Designing a minibinder against Toxin PIN

The site on Toxin PIN, from Coriobacteriia, poses a mixed chemical problem. Its helices, strands and loops place greasy side chains beside charged and polar groups, and a binder must cover them while making up for the water it displaces.

The target sequence is: MIVLDSSAACDIARQTEEGLAFCSLMLADEQVISCDLLRAEAVSVFRKLCRRGVMNREEAQECFVDSVAYVDKYYSIQELQDEVLSESIRLDHSSYDMFYFVLARRFGATLFTLDRKLIRLCEEQGVQCVAILENGEF

The starting minibinder, 72 residues long, is: SLFPRMPMGIAEIAAEKFKGAKVSDIPEAVAATREAVEELLADYENEEEKEKLMRLLEVILAAFVQYTRLLN

The two are predicted to dock like this:
Amino acid sequence: MIVLDSSAACDIARQTEEGLAFCSLMLADEQVISCDLLRAEAVSVFRKLCRRGVMNREEAQECFVDSVAYVDKYYSIQELQDEVLSESIRLDHSSYDMFYFVLARRFGATLFTLDRKLIRLCEEQGVQCVAILENGEF
Amino acid sequence: SLFPRMPMGIAEIAAEKFKGAKVSDIPEAVAATREAVEELLADYENEEEKEKLMRLLEVILAAFVQYTRLLN
Repeated sequence: MIVLDSSAACDIARQTEEGLAFCSLMLADEQVISCDLLRAEAVSVFRKLCRRGVMNREEAQECFVDSVAYVDKYYSIQELQDEVLSESIRLDHSSYDMFYFVLARRFGATLFTLDRKLIRLCEEQGVQCVAILENGEF
Repeated sequence: SLFPRMPMGIAEIAAEKFKGAKVSDIPEAVAATREAVEELLADYENEEEKEKLMRLLEVILAAFVQYTRLLN
């Protein structure tokens, strides 16, 4: 079981090297889950990329649709929010990242993310996380 | 498929060679994946693009090795 955060989902949709690596792991027929927060974060990502001239409106719309399509099941913000608030205070970590962390911990899933702070949190707390490094080291 | 044909072909080879792999299978799965991708790219004419595809292979292999260790 895989939890996909917004950074990983958006990189898959943008066809980056890291995104393809995440996509290749998902070819193993694993269930992919996420939080509904992913949808809102993906909107923000592609709006910013369009505003910066990295892509046009049509490209941003296509990338957004693709980024949210990889998840087999979305869990609501509402069902996670109480634990997320409690844990983000206790661990002194960004609350948005905490939605994906809490979801991964609840299901014993592997978190896919490019967020270095979230990767470090997973390592410290014993949550399984795929950290894709650019240099291809084993 | 969201990715171009050749990058996706590399990803598919890696997924096949790592299918059901345990930690002890990693050296063989890595070697088999490299061999298959080298054959895939043997007649590839664009050296710059070939270099990019070989770098992509290393990123994909690192991901499969890490994931295999996490699941076992």

All structures and binding effects here, however plausible, are computed rather than measured. Each mutant is made from, and compared with, the best design so far, called the parent. Substitutions always refer to the binder.

Problem: What does I60A/L71Q do in helix 3?

Solution: It is predicted to be very damaging. Binder I60 rests against target L20 and A21, whereas alanine only grazes target S24. Binder Q71 and Y67 gain hydrogen bonds to target T110 and E30, respectively. Lost hydrophobic packing may outweigh these bonds, though neither substitution is tested alone.

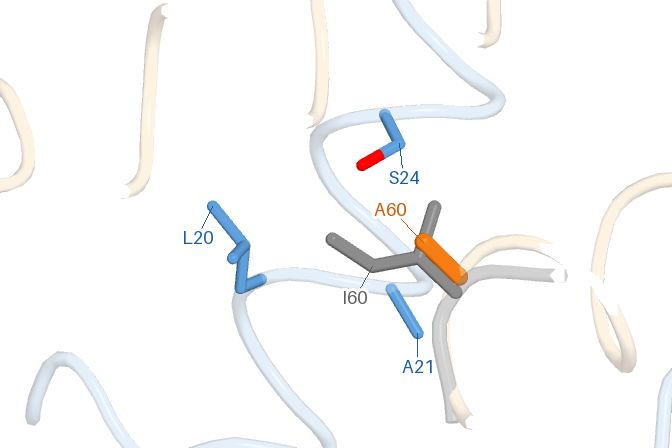
I60A beside target L20, A21 and S24, with the old side chain gray, the new one orange and target residues blue. Each close-up shows one of several predicted models, with close polar atoms joined by dashes; some don't hold up in repeat predictions, and the text doesn't count them.

Problem: How does P7I/E58D fare?

Solution: It underperforms in silico. Isoleucine packs against target L20, which proline only brushes, but binder L2 and F3 lose their hold on target Q15, and F3 also leaves target I12. Binder position 58 makes no lasting contact either way. Disturbance of helix 1 or aspartate's poor helix propensity could be responsible.

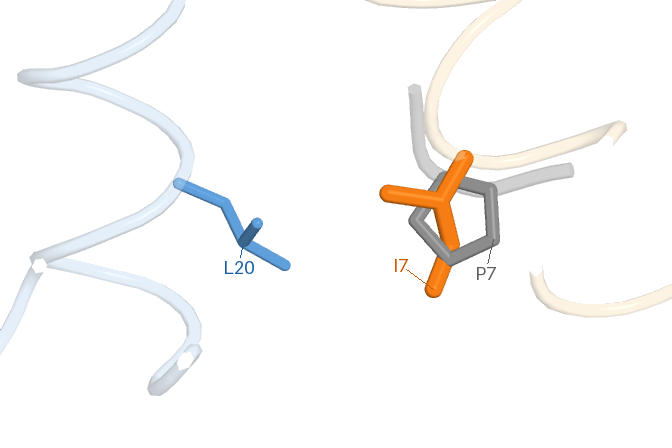
P7I next to target L20.

Problem: What comes of P4N?

Solution: It is predicted to be tolerated, without benefit, so the parent stays. Proline's faint touch on target Q15 disappears, along with the same binder L2 and F3 contacts as in the previous mutant. Those contacts therefore seem dispensable.

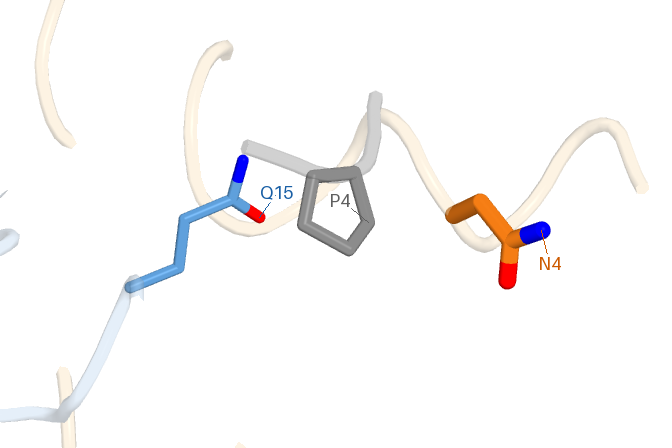
P4N near target Q15.

Problem: What happens with two lysines, L2K/A62K?

Solution: The pair is computed to be neutral and is not kept. Binder position 2 trades its backbone hydrogen bond to target Q15 for contacts with target Y70 and a salt bridge to target D72. Binder K62 reaches target E134 and F138, while binder F3 shifts to new partners. Gains and losses apparently cancel.

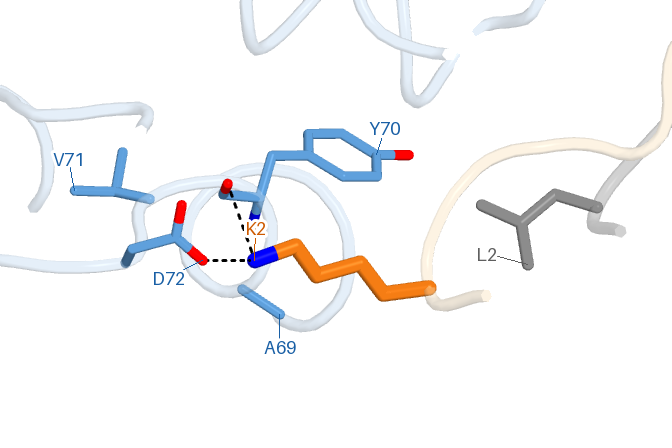
L2K with target A69, Y70, V71 and D72, the old binder overlaid on the new pose.

Problem: How does the interface respond to A63F?

Solution: The calculation strongly disfavors it. Binder A63 nestles against target L25 and I132, and phenylalanine adds target A21, F22, V130 and A131. The extra contacts may reflect crowding in a space suited to a methyl group.

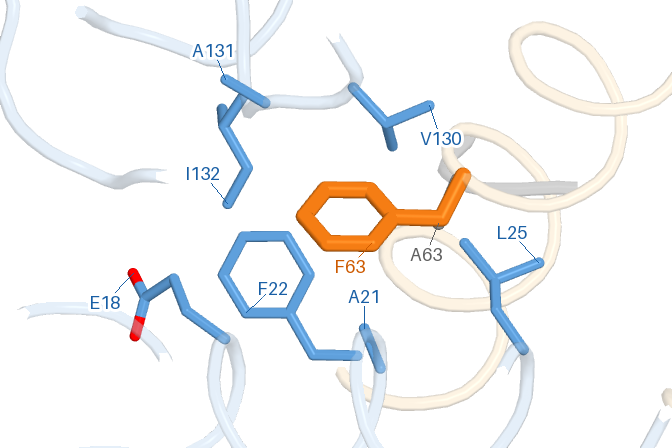
A63F among target A21, F22, L25, V130, A131 and I132.

Problem: What about an aromatic ring near the end of helix 3, L70F?

Solution: It performs about like the parent in silico and is set aside. The ring adds packing against target T110 and C129, but the backbone hydrogen bond to target Q128 goes, perhaps an even trade.

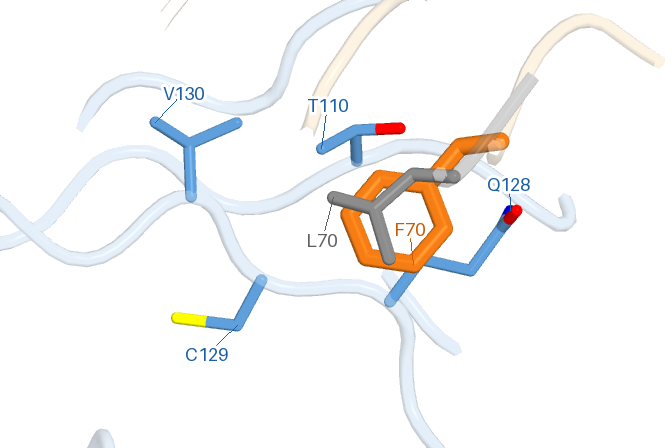
L70F with target T110, Q128, C129 and V130.

Problem: What is the effect of R69F?

Solution: Predicted binding is essentially unchanged, and the parent stays. Neither arginine nor phenylalanine engages the target steadily, which probably explains the indifference.

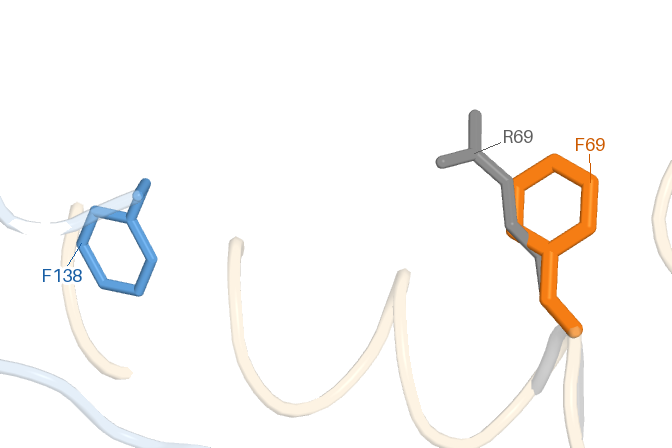
R69F with target F138.

Problem: What follows from shortening an acidic side chain, E12D?

Solution: It is computed to be unfavorable. Both residues merely skim target L27, and binder A62 and L70 even gain packing, so the contacts do not explain the result. Aspartate may destabilize helix 1.

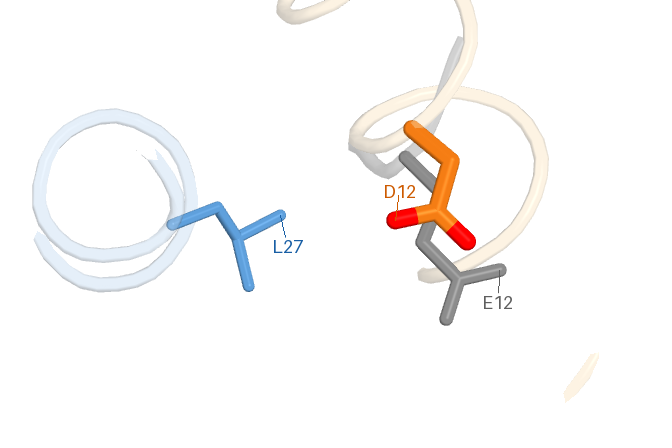
E12D beside target L27.

Problem: How does A62L/L70R compare with the parent?

Solution: It underperforms by a wide margin in silico. Binder L62 gains target F138, while R70 shifts its packing from target Q128 to C129, and binder Q66 stops packing against target V130. Arginine may unsettle this patch, but its effect cannot be separated from leucine's.

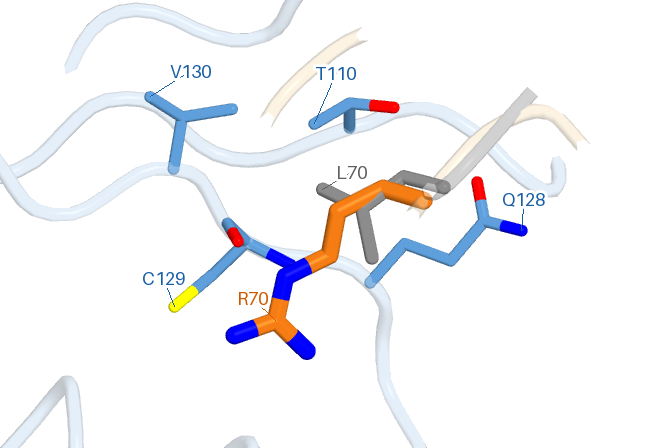
L70R with target T110, Q128, C129 and V130.

Problem: What does P4N/Y67R bring?

Solution: It is disfavored by the calculation. Binder R67 forms a salt bridge with target E30 and a hydrogen bond to target T110, but gives up tyrosine's packing against target F112 and V130. Since P4N alone is neutral, losing the ring is the likelier cause.

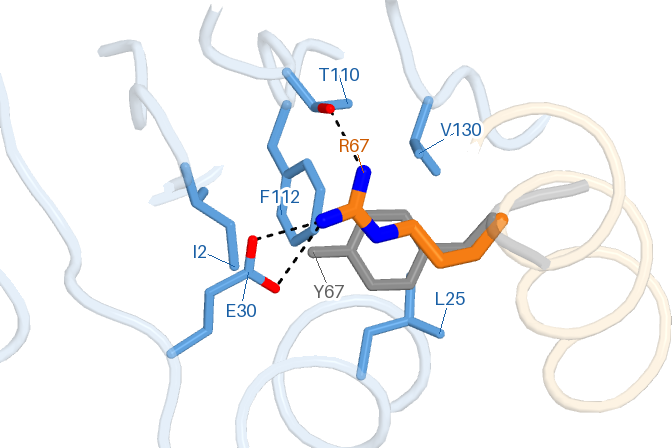
Y67R among target I2, L25, E30, T110, F112 and V130.

Problem: What do the charges of L2R/R5E do in helix 1?

Solution: They are predicted to be advantageous, and this mutant becomes the parent. In place of leucine's backbone bond to target Q15, binder R2 hydrogen bonds to the backbone of target A13 and forms a salt bridge with target D66. Binder position 5 has no stable contact before or after. The arginine offers a plausible explanation, but neither substitution is isolated.

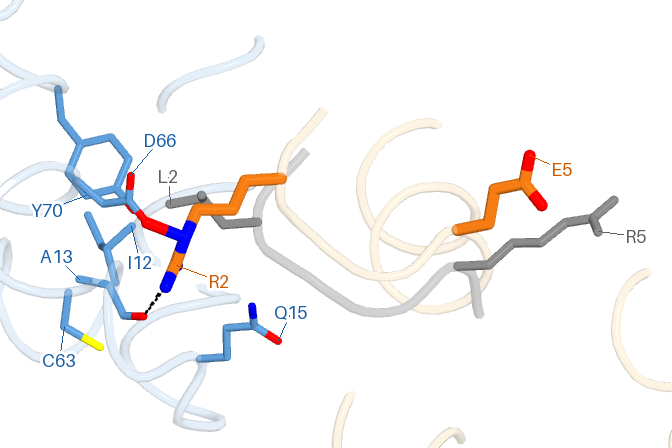
L2R/R5E with target I12, A13, Q15, C63, D66 and Y70.

Problem: What results from F64D?

Solution: It is predicted to be damaging. Binder F64 lies across target S24 and L25, while aspartate hydrogen bonds to the serine and still touches the leucine. That bond probably cannot repay losing the ring and placing a charge against a greasy surface.

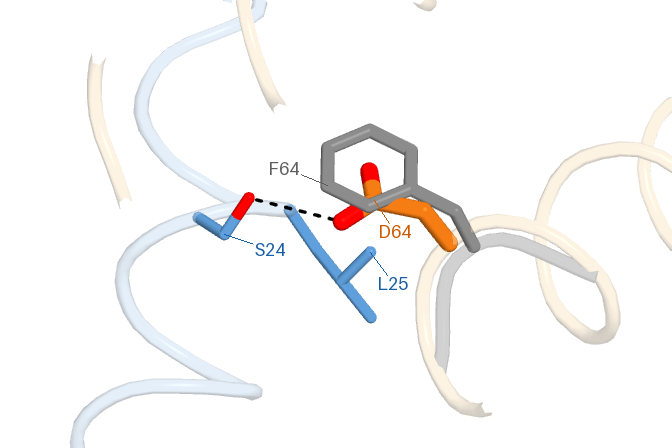
F64D beside target S24 and L25.

Problem: Where does E58G/Y67F land?

Solution: It underperforms the parent in silico. Binder F67 keeps all of tyrosine's packing partners, and position 58 loses only a glancing touch on target F138, so the contacts explain little. Glycine may loosen helix 3, or the tyrosine hydroxyl may matter.

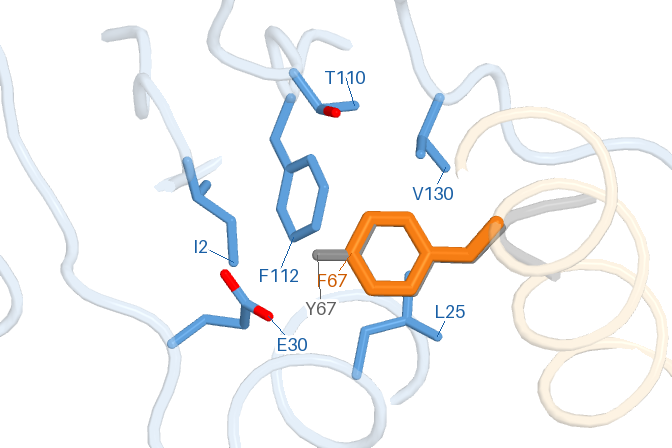
Y67F among target I2, L25, E30, T110, F112 and V130.

Problem: How is R55N received?

Solution: It is predicted to be tolerated but offers no gain and is dropped. Binder R55 only brushes target E17 in this parent, so asparagine seems to have little to lose by letting go.

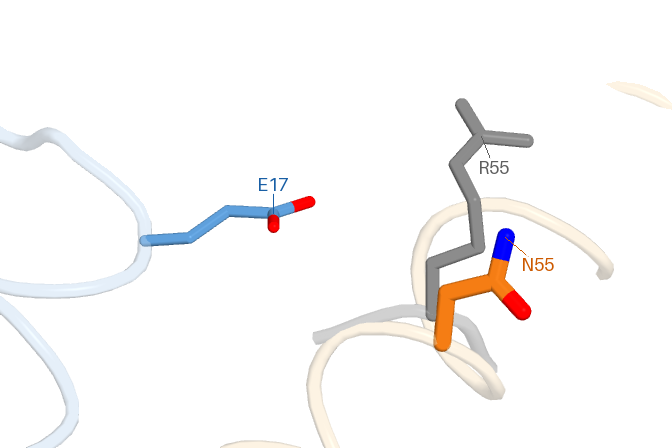
R55N near target E17.

Problem: What does P7R change?

Solution: It outperforms the parent in silico and is carried forward. Where proline hardly reaches target L20, arginine packs against it and hydrogen bonds to the backbone of target Q15. Its hydrocarbon stem and polar tip seem to suit this spot, whereas the earlier isoleucine offers packing alone.

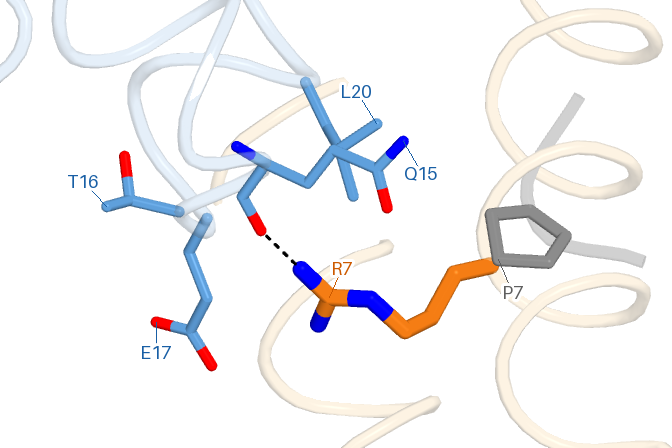
P7R with target Q15, T16, E17 and L20.

Problem: What about V30E/E47K, in helices 2 and 3?

Solution: The computed effect is negligible, and the parent stays. Neither binder position holds a target contact before or after, which fits the outcome.

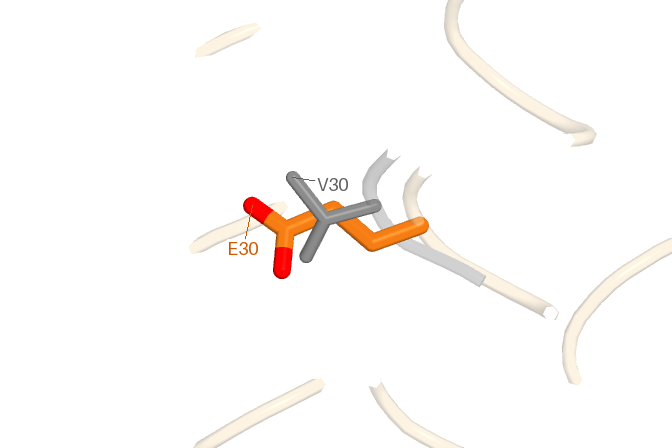
V30E, with no target residue near enough to draw.

Problem: How does A63G/L70S turn out?

Solution: It is computed to be highly unfavorable. Binder G63 scarcely reaches target L25 and I132, where alanine packs. Binder S70 gains a hydrogen bond to target T110 but leaves target C129, whose backbone also loses its bond with binder Q66. Lost packing and a more flexible helix could both contribute.

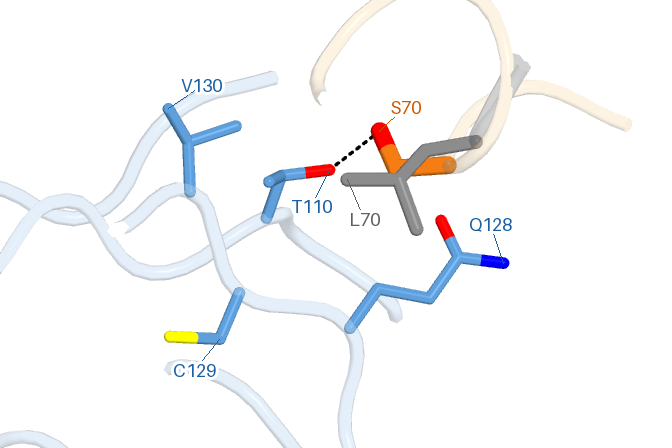
L70S with target T110, Q128, C129 and V130.

The best design overall carries L2R/R5E/P7R and far outperforms the start in silico, with a confidently predicted interface.

Its sequence is: SRFPEMRMGIAEIAAEKFKGAKVSDIPEAVAATREAVEELLADYENEEEKEKLMRLLEVILAAFVQYTRLLN

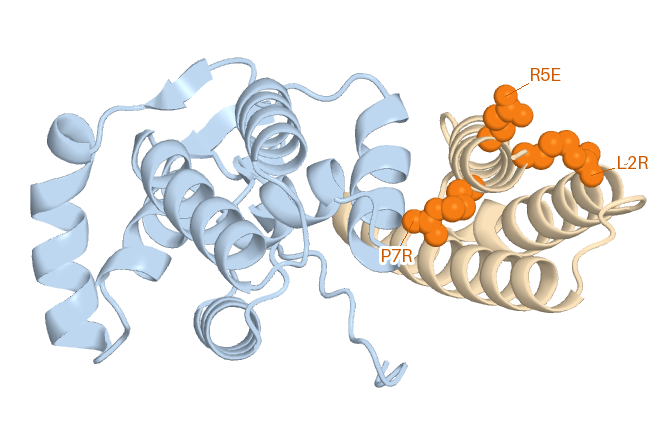
The final complex, with the target pale blue, the binder pale orange and the side chains changed from the start as orange spheres.

What, then, does this target want? The predictions favor a largely hydrophobic face on binder helix 3: aliphatic L56 and I60 against target L20 and A21, a small alanine at 63 against target L25 and I132, aromatic F64 over target S24 and L25, and Y67 against target F112 and V130. Binder Q66 hydrogen bonds to the target backbone at C129 and A131, and binder position 70 accepts leucine or phenylalanine.

On helix 1, the predictions favor arginine at 7, reaching target Q15 and L20, together with the binder pair R2 and E5, although R2's contacts do not persist in the final model. They disfavor bulk at binder position 63, charge in place of the rings at 64 and probably 67, and the tested mutants that shrink 60 or 63 or put glycine or aspartate into a helix. New polar bonds appear most useful when they leave the central hydrophobic packing intact.